# A nanobody against the strands and helices of Endonuclease I

An arginine on one strand of Endonuclease I lay at the heart of this site, offering a binder both a charged tip for hydrogen bonds and a long stem to lean against. A tryptophan and a phenylalanine followed it along the strand, a glutamate lay nearby, and helices and loops formed the rim.

The target sequence was: MRNRRWRKGAQKADSKWEGELRDTVLKSCDYHPDRIPYTTEHTYQPDFKTGGILIEAKGRFMDSSEAAKYVWVRKALPEGVELIFLFYNPETPMPNAKVRKDGTKRTHREWAVKNNFRWFTKDNIREVLCQKKVKDA

The starting nanobody was: QVQLVESGGGLVQPGGSLRLSCAASGFTLSDYHMYWVRQAPGKGPEWLSHMHLDGSYIKYTDSVKGRFTISRDNAKNTLYLQMNSLKPDDTAVYYCVAWGAWNPSLHYWGQGTQVTVSS

A model of the two together, with the target as the first chain:
């Protein structure tokens, strides 16, 4: 026997009492004013850094929440700093990926492309580490 | 097959403006990370701005923030750099760079266009 978690009566009680307050003692107040955004602070330590490149070495994401974190980390990076991924295996399925019509699952590589991250493997990451290319004029 | 051709460089007075173009052929812009990079004589390359695959951008370096704007025109398969309030320190060869989103071993540089800011 398995019960779903329900907040029995919570909404009605809160809404009813709020309505009574709105119509009586708080009738001169603004009800449901504008939303006020708030934040929480977190820190991020990349696995490696060289110049303006931060490198996250990744075997696999633990869950969708971890993957989503890196999008927020990028938004918070200083100007001129880029976060890139070094995947052990870019074809590793994302956590809890659904099977698609063609029998495949969304991969870490696909996640990086969709989210506008550069990604690399051990075999090709040296190319980004040598971004000091000089062109003849 | 892949080719990047920059244009729009030239001589301009301090405080002036230029718009650089980067015409891409042999690929669709949404398959490549796009960057503007400049190199002044005797200095290393400076990576100025990044265009996301969806045509948006995320960051500029501090030296150009507020003055330069990256954009694109999908119909023309062309990346742009609008440069305002130019300073002598902006004198450099400007390159566009394409970095393969699906295959990061594929990356291409244009030939560059000279920008000279001088009285």
């Amino acid at each position: 026997m398995r019960n779903r978690r329900w907040r029995k009566g919570a909404q009605k009680a809160d809404s009813k009492w709020e309505g009574e307050l709105r119509d009586t003692v708080l009738k001169s107040c603004d009800y449901h004013p504008d939303r006020i955004p708030y934040t929480t602070e977190h820190t991020y330590q990349p696995d490696f850094k060289t110049g303006g490149i931060l490198i996250e070495a990744k075997g696999r994401f633990m869950d969708s929440s971890e993957a989503a974190k890196y999008v927020w980390v990028r938004k918070a990076l200083p100007e001129g700093v880029e976060l890139i991924f070094l995947f052990y295996n870019p074809e590793t399925p994302m956590p809890n990926a659904k099977v698609r019509k063609d029998g495949t699952k969304r991969t870490h590589r696909e996640w990086a492309v969709k989210n506008n991250f550069r990604w690399f493997t051990k075999d090709n990451i040296r190319e980004v580490l040598c971004q000091k290319k000089v062109k003849d004029a | 097959q892949v080719q990047l051709v920059e244009s729009g460089g030239g001589l301009v007075q301090p405080g002036g403006s230029l718009r650089l173009s980067c015409a891409a052929s042999g690929f669709t812009l949404s398959d490549y990370h796009m960057y503007w990079v400049r190199q002044a004589p005797g200095k290393g390359p400076e990576w100025l701005s990044h265009m996301h695959l969806d045509g948006s951008y995320i960051k500029y370096t501090d030296s150009v923030k507020g003055r330069f704007t990256i954009s694109r025109d999908n119909a023309k398969n062309t990346l742009y750099l609008q440069m305002n309030s130019l300073k002598p320190d902006d004198t450099a060869v400007y390159y566009c760079v394409a970095w393969g989103a699906w295959n990061p071993s594929l990356h291409y540089w244009g030939q560059g266009t000279q920008v000279t800011v001088s009285s």

Residues are numbered sequentially along each chain, not by an antibody scheme. Every structure and binding effect described here was computed, and none was measured.

That arginine, target R118, initially met binder H33 and Y35 from CDR1 and W99 from CDR3. The binder's CDR2 ran past target R74, E79 and N116, while CDR3 covered target W119, F120 and the adjoining helices. Each round made one or two swaps in the current lead, the best design up to that point, and was judged against it.

## CDR2 and the target's strand glutamate

Round 1 put H50R into CDR2, and the complex was predicted to be less stable for it. Binder H50 had only grazed target E82 and N116, whereas the arginine lay against E82 and formed a salt bridge. Elsewhere, binder H33 lost target F117 and binder I58 lost target R74. Accommodating the long side chain may have cost more than the charge pair returned. The starting design remained the current lead.

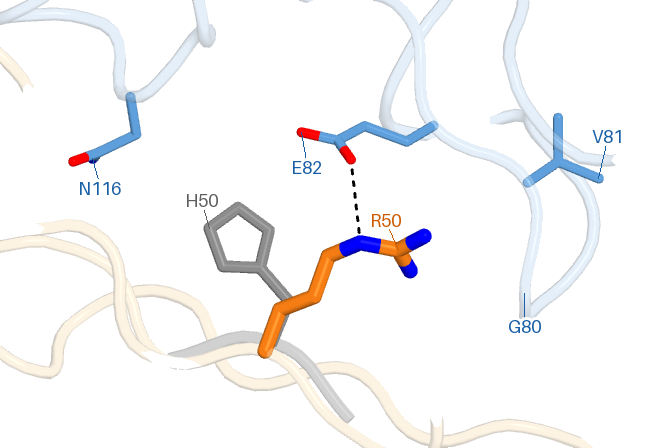
Binder swap H50R beside target G80, V81, E82 and N116, with the old side chain in gray, the new one in orange and target residues in blue. Here and below, any dashes link polar atoms that lie close in one sampled model; the text counts only contacts that most of the models share.

In round 2, K59Y in CDR2 strengthened predicted binding. The lysine had hydrogen-bonded to the backbone of target L77 and rested against E79; the tyrosine lay on target G80 and E82 instead, and the whole binder shifted. Binder H50 and H52 gained hydrogen bonds to target E82, and H50 settled against target R118. In exchange, binder Y35 lost its bond to E82, and binder H33 left target N116 and F117.

A flat ring can sit close against a glycine, but the benefit may have come as much from reseating CDR2 as from the ring itself. K59Y was carried forward.

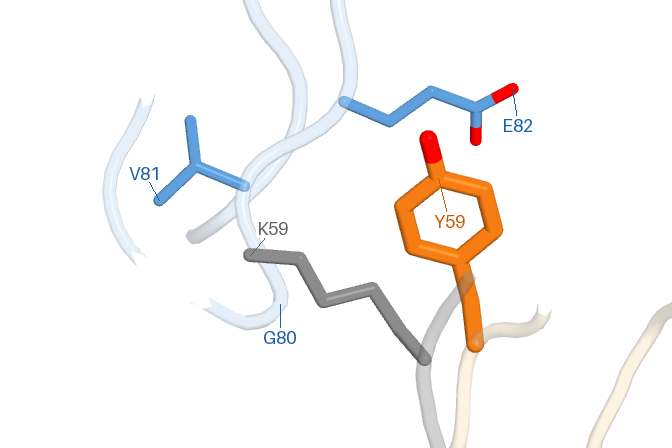
Binder swap K59Y with target G80, V81 and E82, the old binder superimposed on the new pose.

## The rim of the site and the target's loop asparagine

Round 3 combined S56I in CDR2 with W99F in CDR3, after which computed binding was reduced. Binder S56 had hydrogen-bonded to target N116, and isoleucine, with no hydroxyl, found no lasting partner. Binder W99 had spanned target F120 and E127, while the smaller phenylalanine kept only E127. Binder H107 also lost its hydrogen bond to that glutamate. Either swap could have been responsible, and neither was kept.

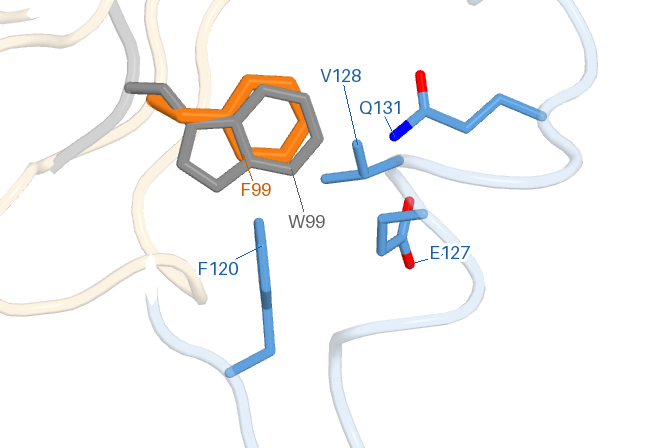
Binder swap W99F among target F120, E127, V128 and Q131.

With S56F and Y57F, both in CDR2, the modelled association seemed to deteriorate sharply in round 4. In the current lead, binder S56 bonded to target N116, and binder Y57 lay across target R74 and N116 while hydrogen-bonding to R74. The variant could not be placed reliably, so there were no new contacts to read. Both swaps removed a hydroxyl facing polar partners, a plausible cost, although the added bulk at position 56 could also have mattered. The pair was dropped.

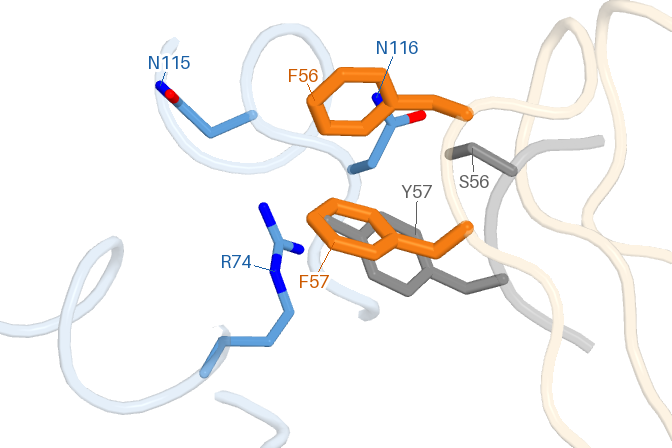
Binder swaps S56F and Y57F near target R74, N115 and N116.

Once the binder acquired L53S and Y57W in round 5, the complex was expected to be far less stable. In CDR2, L53 had only brushed target V113 and N116, while Y57 had been well engaged with target R74 and N116. No dependable arrangement emerged for the variant. The larger indole may not have fitted the tyrosine's place, or serine may have changed how the loop sat. The current lead stood.

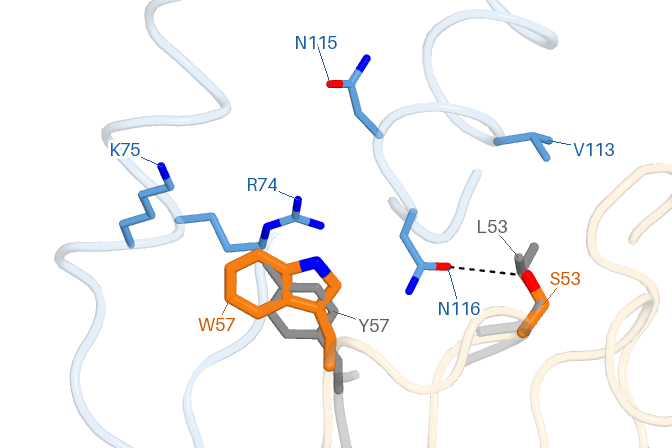
Binder swaps L53S and Y57W with target R74, K75, V113, N115 and N116.

In round 6, H33Q in CDR1 together with Y57E in CDR2 greatly weakened predicted binding. The pair removed the histidine ring that rested on target R118 and the tyrosine ring on target R74 and N116. Glutamate might in principle have paired with R74, but the binder's position was too uncertain to show it. These swaps were discarded too. Because Y57 had changed only alongside other residues, its own importance remained an inference.

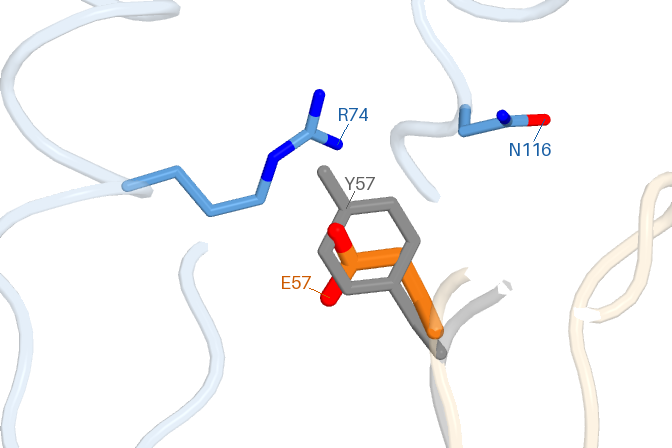
Binder swap Y57E beside target R74 and N116.

## The polar centre and the surface under CDR3

Following H50Q and S56A in round 7, predicted binding was enhanced. Binder H50 had hydrogen-bonded to target E82 and R118. Glutamine kept the bond to E82, still lay against R118, and formed a hydrogen bond to target K132, which binder Y59 now touched as well. An amide donates and accepts hydrogen bonds at once, which plausibly suited a place between a carboxylate and a lysine.

Alanine at binder position 56 gave up the serine's bond to target N116 and made only a glancing contact. Binder H52 and D54 also lost hydrogen bonds to N116, and H52 left target R118, while the backbone of binder L53 gained a bond to N116. The credit could not be divided between these CDR2 swaps, and both joined K59Y in the current lead.

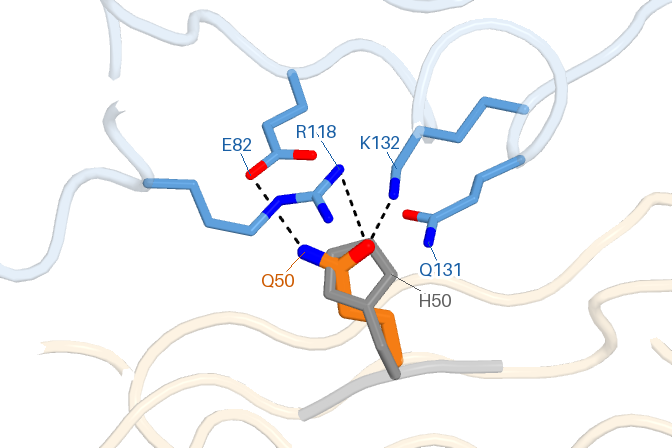
Binder swap H50Q among target E82, R118, Q131 and K132.

Round 8 brought A101V and P104T into CDR3, and with them the computed association appeared to worsen greatly. The backbone of binder A101 had hydrogen-bonded to target W119, and binder P104 had sat against target W119 and F120. The variant gave no trustworthy bound structure. Branched side chains at these positions may have distorted a closely fitting loop, though either swap might have sufficed. Neither was retained.

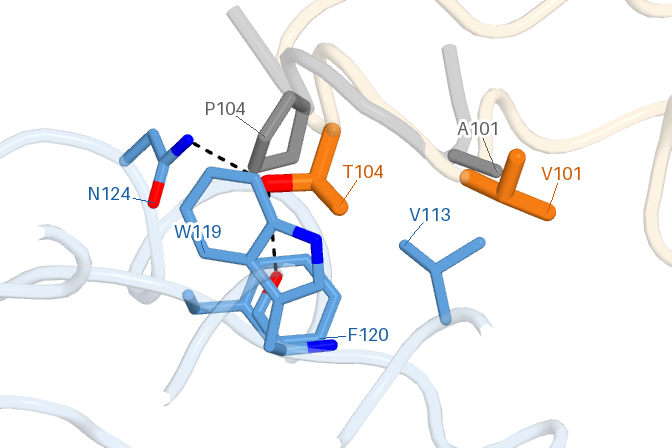
Binder swaps A101V and P104T with target V113, W119, F120 and N124.

Given W102Y alone in round 9, the complex was predicted to be much less stable. This CDR3 tryptophan had covered target E110 and V113 on a helix, and tyrosine reached only V113. Binder Q50 also lost its packing against target R118. The helix face seemed to need the breadth of an indole, which a smaller aromatic ring could not supply, and W102 stayed.

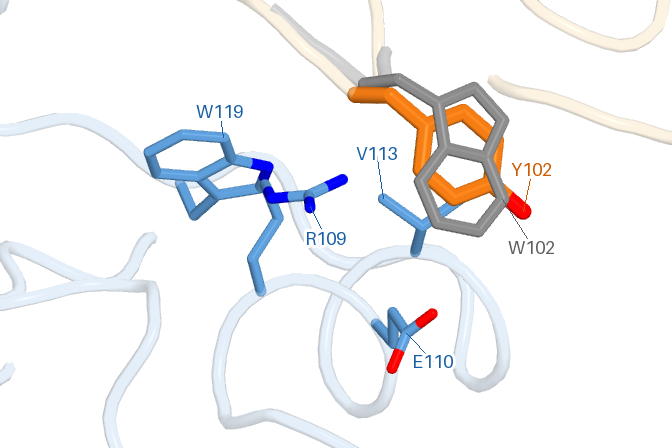
Binder swap W102Y against target R109, E110, V113 and W119.

In round 10, Q50V in CDR2 weakened modelled binding severely. Glutamine had linked target E82 and K132 through hydrogen bonds, whereas the short, nonpolar valine scarcely reached target E82 and R118. Binder Y59 traded target K132 for V81, and binder H52 regained a hydrogen bond to target N116 and contact with R118. Those gains apparently could not replace the polar link, and the swap was set aside.

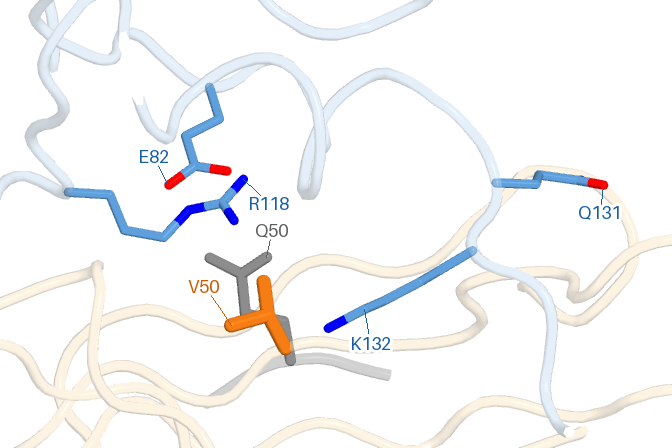
Binder swap Q50V with target E82, R118, Q131 and K132.

After P104Y in round 11, predicted binding was greatly reduced. The CDR3 proline had nestled against target W119 and F120, and with tyrosine the binder found no convincing placement. An aromatic ring might look like a natural partner for those residues, but proline is compact and also restrains the backbone. Its fit, its stiffness or both were probably lost. The current lead was unchanged.

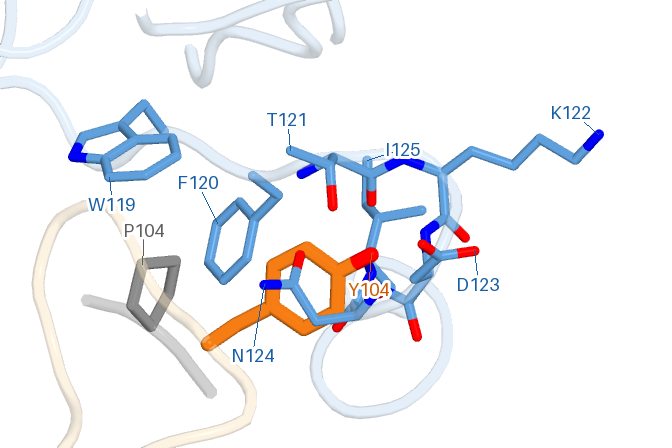
Binder swap P104Y beside the target stretch from W119 to I125, the variant overlaid on the earlier design's pose.

With Q50Y in round 12, the modelled association seemed to fall off steeply. In place of the glutamine's bonds to target E82 and K132 and its contact with R118, tyrosine merely skimmed target V81, and the binder moved. Binder H33, Y35 and W99 recovered their starting interactions with target N116, E82 and R118, respectively. However, binder H52 lost its bond to E82, and binder Y59 left K132. The ring was probably too large for this polar junction, so Q50 remained.

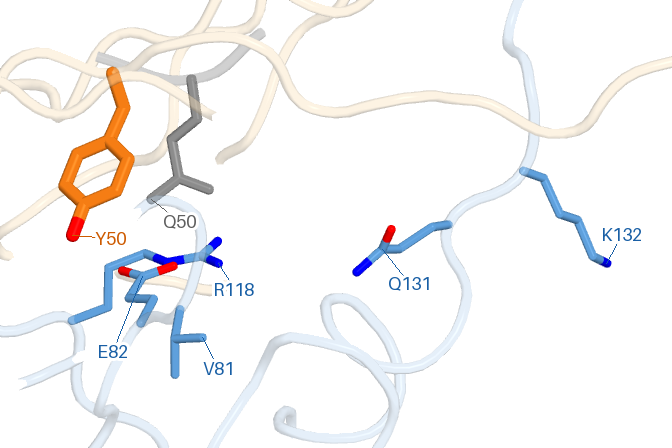
Binder swap Q50Y near target V81, E82, R118, Q131 and K132.

When the binder took on A101S in round 13, the complex was expected to be far less stable. The CDR3 alanine had bonded to target W119 through its backbone, which serine could in principle also do, yet the variant could not be positioned with any certainty. The contacts did not explain so large an effect, though there may have been little room for a hydroxyl. Alanine was kept.

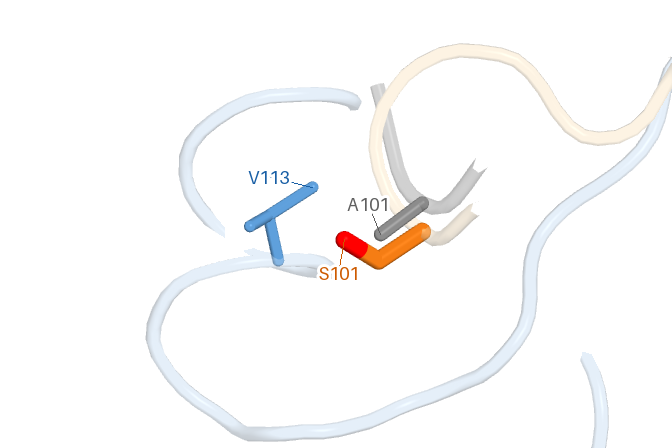
Binder swap A101S beside target V113.

In round 14, L53N in CDR2 and P104M in CDR3 together weakened computed binding by a wide margin. Binder L53 had held target N116 through a backbone hydrogen bond, and binder P104 had rested on target W119 and F120. No reliable complex was available for comparison. Trading proline for flexible methionine fitted the idea that CDR3 needed its shape preserved, but the asparagine could also have contributed. Both were dropped.

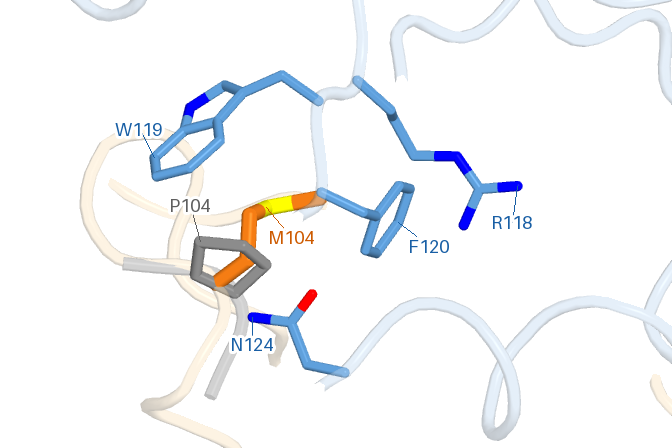
Binder swap P104M with target R118, W119, F120 and N124, the variant superimposed on the earlier design's pose.

Following Q50K in round 15, predicted binding was much reduced. Lysine formed a salt bridge with target E82 but lacked the glutamine's bond to target K132 and its contact with R118. Binder H52 lost its bond to E82 and binder Y59 lost K132, although binder W99 gained target F120.

As with arginine in round 1, a salt bridge from this position came with a poorer prediction. A likely reason was that target R118 and K132 made the neighbourhood of E82 unwelcoming to another positive charge. The current lead kept its glutamine.

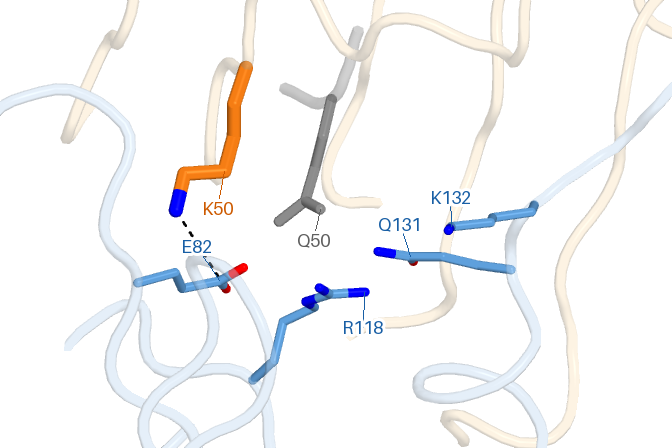
Binder swap Q50K among target E82, R118, Q131 and K132.

With Y35D in CDR1 and H52Q in CDR2, the computed association seemed to deteriorate badly in round 16. Binder Y35 had hydrogen-bonded to target R118, while binder H52 had bonded to target E82 and the backbone of N116, against which it also lay. The variant had no well-defined binding position. Aspartate may have been too short to replace tyrosine or been repelled by E82, and glutamine may not have reproduced the histidine's geometry. Neither swap was carried forward.

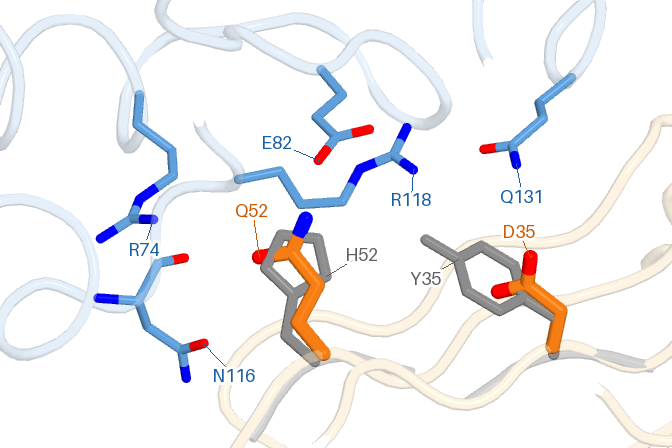
Binder swaps Y35D and H52Q with target R74, E82, N116, R118 and Q131, the variant overlaid on the earlier design's pose.

Round 17 gave the binder P104G, and the complex was predicted to be much less stable. Glycine removed the ring that had met target W119 and F120, and no credible placement was found. Since bulky tyrosine and tiny glycine had each fared poorly alone, excess size could not be the whole explanation. Proline's particular shape and its restraint of CDR3 seemed the likelier requirement, and it stayed.

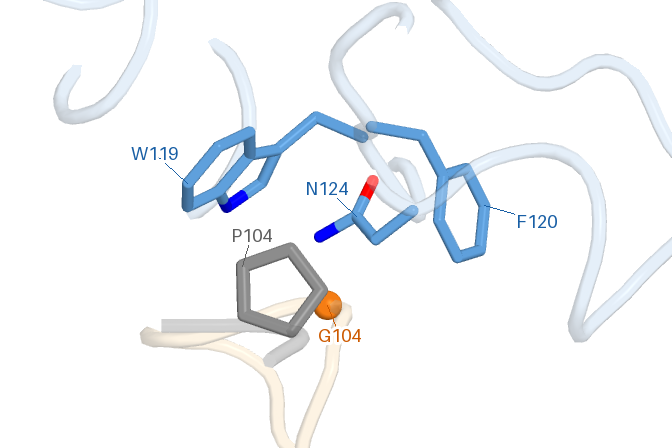
Binder swap P104G beside target W119, F120 and N124.

## The interface as a whole

The best design overall came from round 7 and carried H50Q, S56A and K59Y. It was predicted to bind far better than the starting nanobody, with moderate confidence in the modelled interface.

Its sequence was: QVQLVESGGGLVQPGGSLRLSCAASGFTLSDYHMYWVRQAPGKGPEWLSQMHLDGAYIYYTDSVKGRFTISRDNAKNTLYLQMNSLKPDDTAVYYCVAWGAWNPSLHYWGQGTQVTVSS

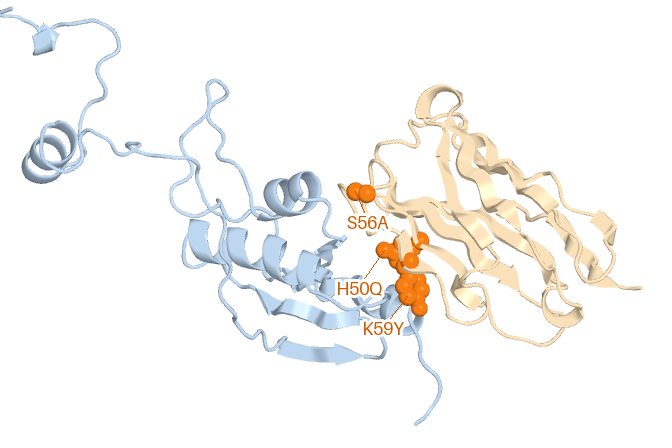
The whole final complex, with the target in pale blue, the binder in pale orange and the side chains changed by H50Q, S56A and K59Y as orange spheres.

At the polar centre, the predictions favored a neutral hydrogen-bonding side chain at binder position 50, among target E82, R118 and K132. Glutamine far outperformed valine, tyrosine and lysine, although its advantage over histidine was never separated from S56A. They also favored tyrosine over lysine at binder position 59, where the ring ended up against target G80 and K132.

Along CDR3, the predictions favored a small alanine at 101 with its backbone bonded to target W119, a broad tryptophan at 102 over target E110 and V113, and proline at 104 against target W119 and F120. Single swaps supported each of these. The case for keeping the other rings rested on paired swaps and was less certain: binder H33 and Y35 at target R118, binder H52 at target E82 and N116, binder Y57 at target R74, and binder W99 at target E127 and V128.

The changes to avoid, by these predictions, were a positive charge, a short hydrophobe or a bulky ring at binder position 50, a smaller ring at 102, even a modest addition at 101, and loss of the proline at 104.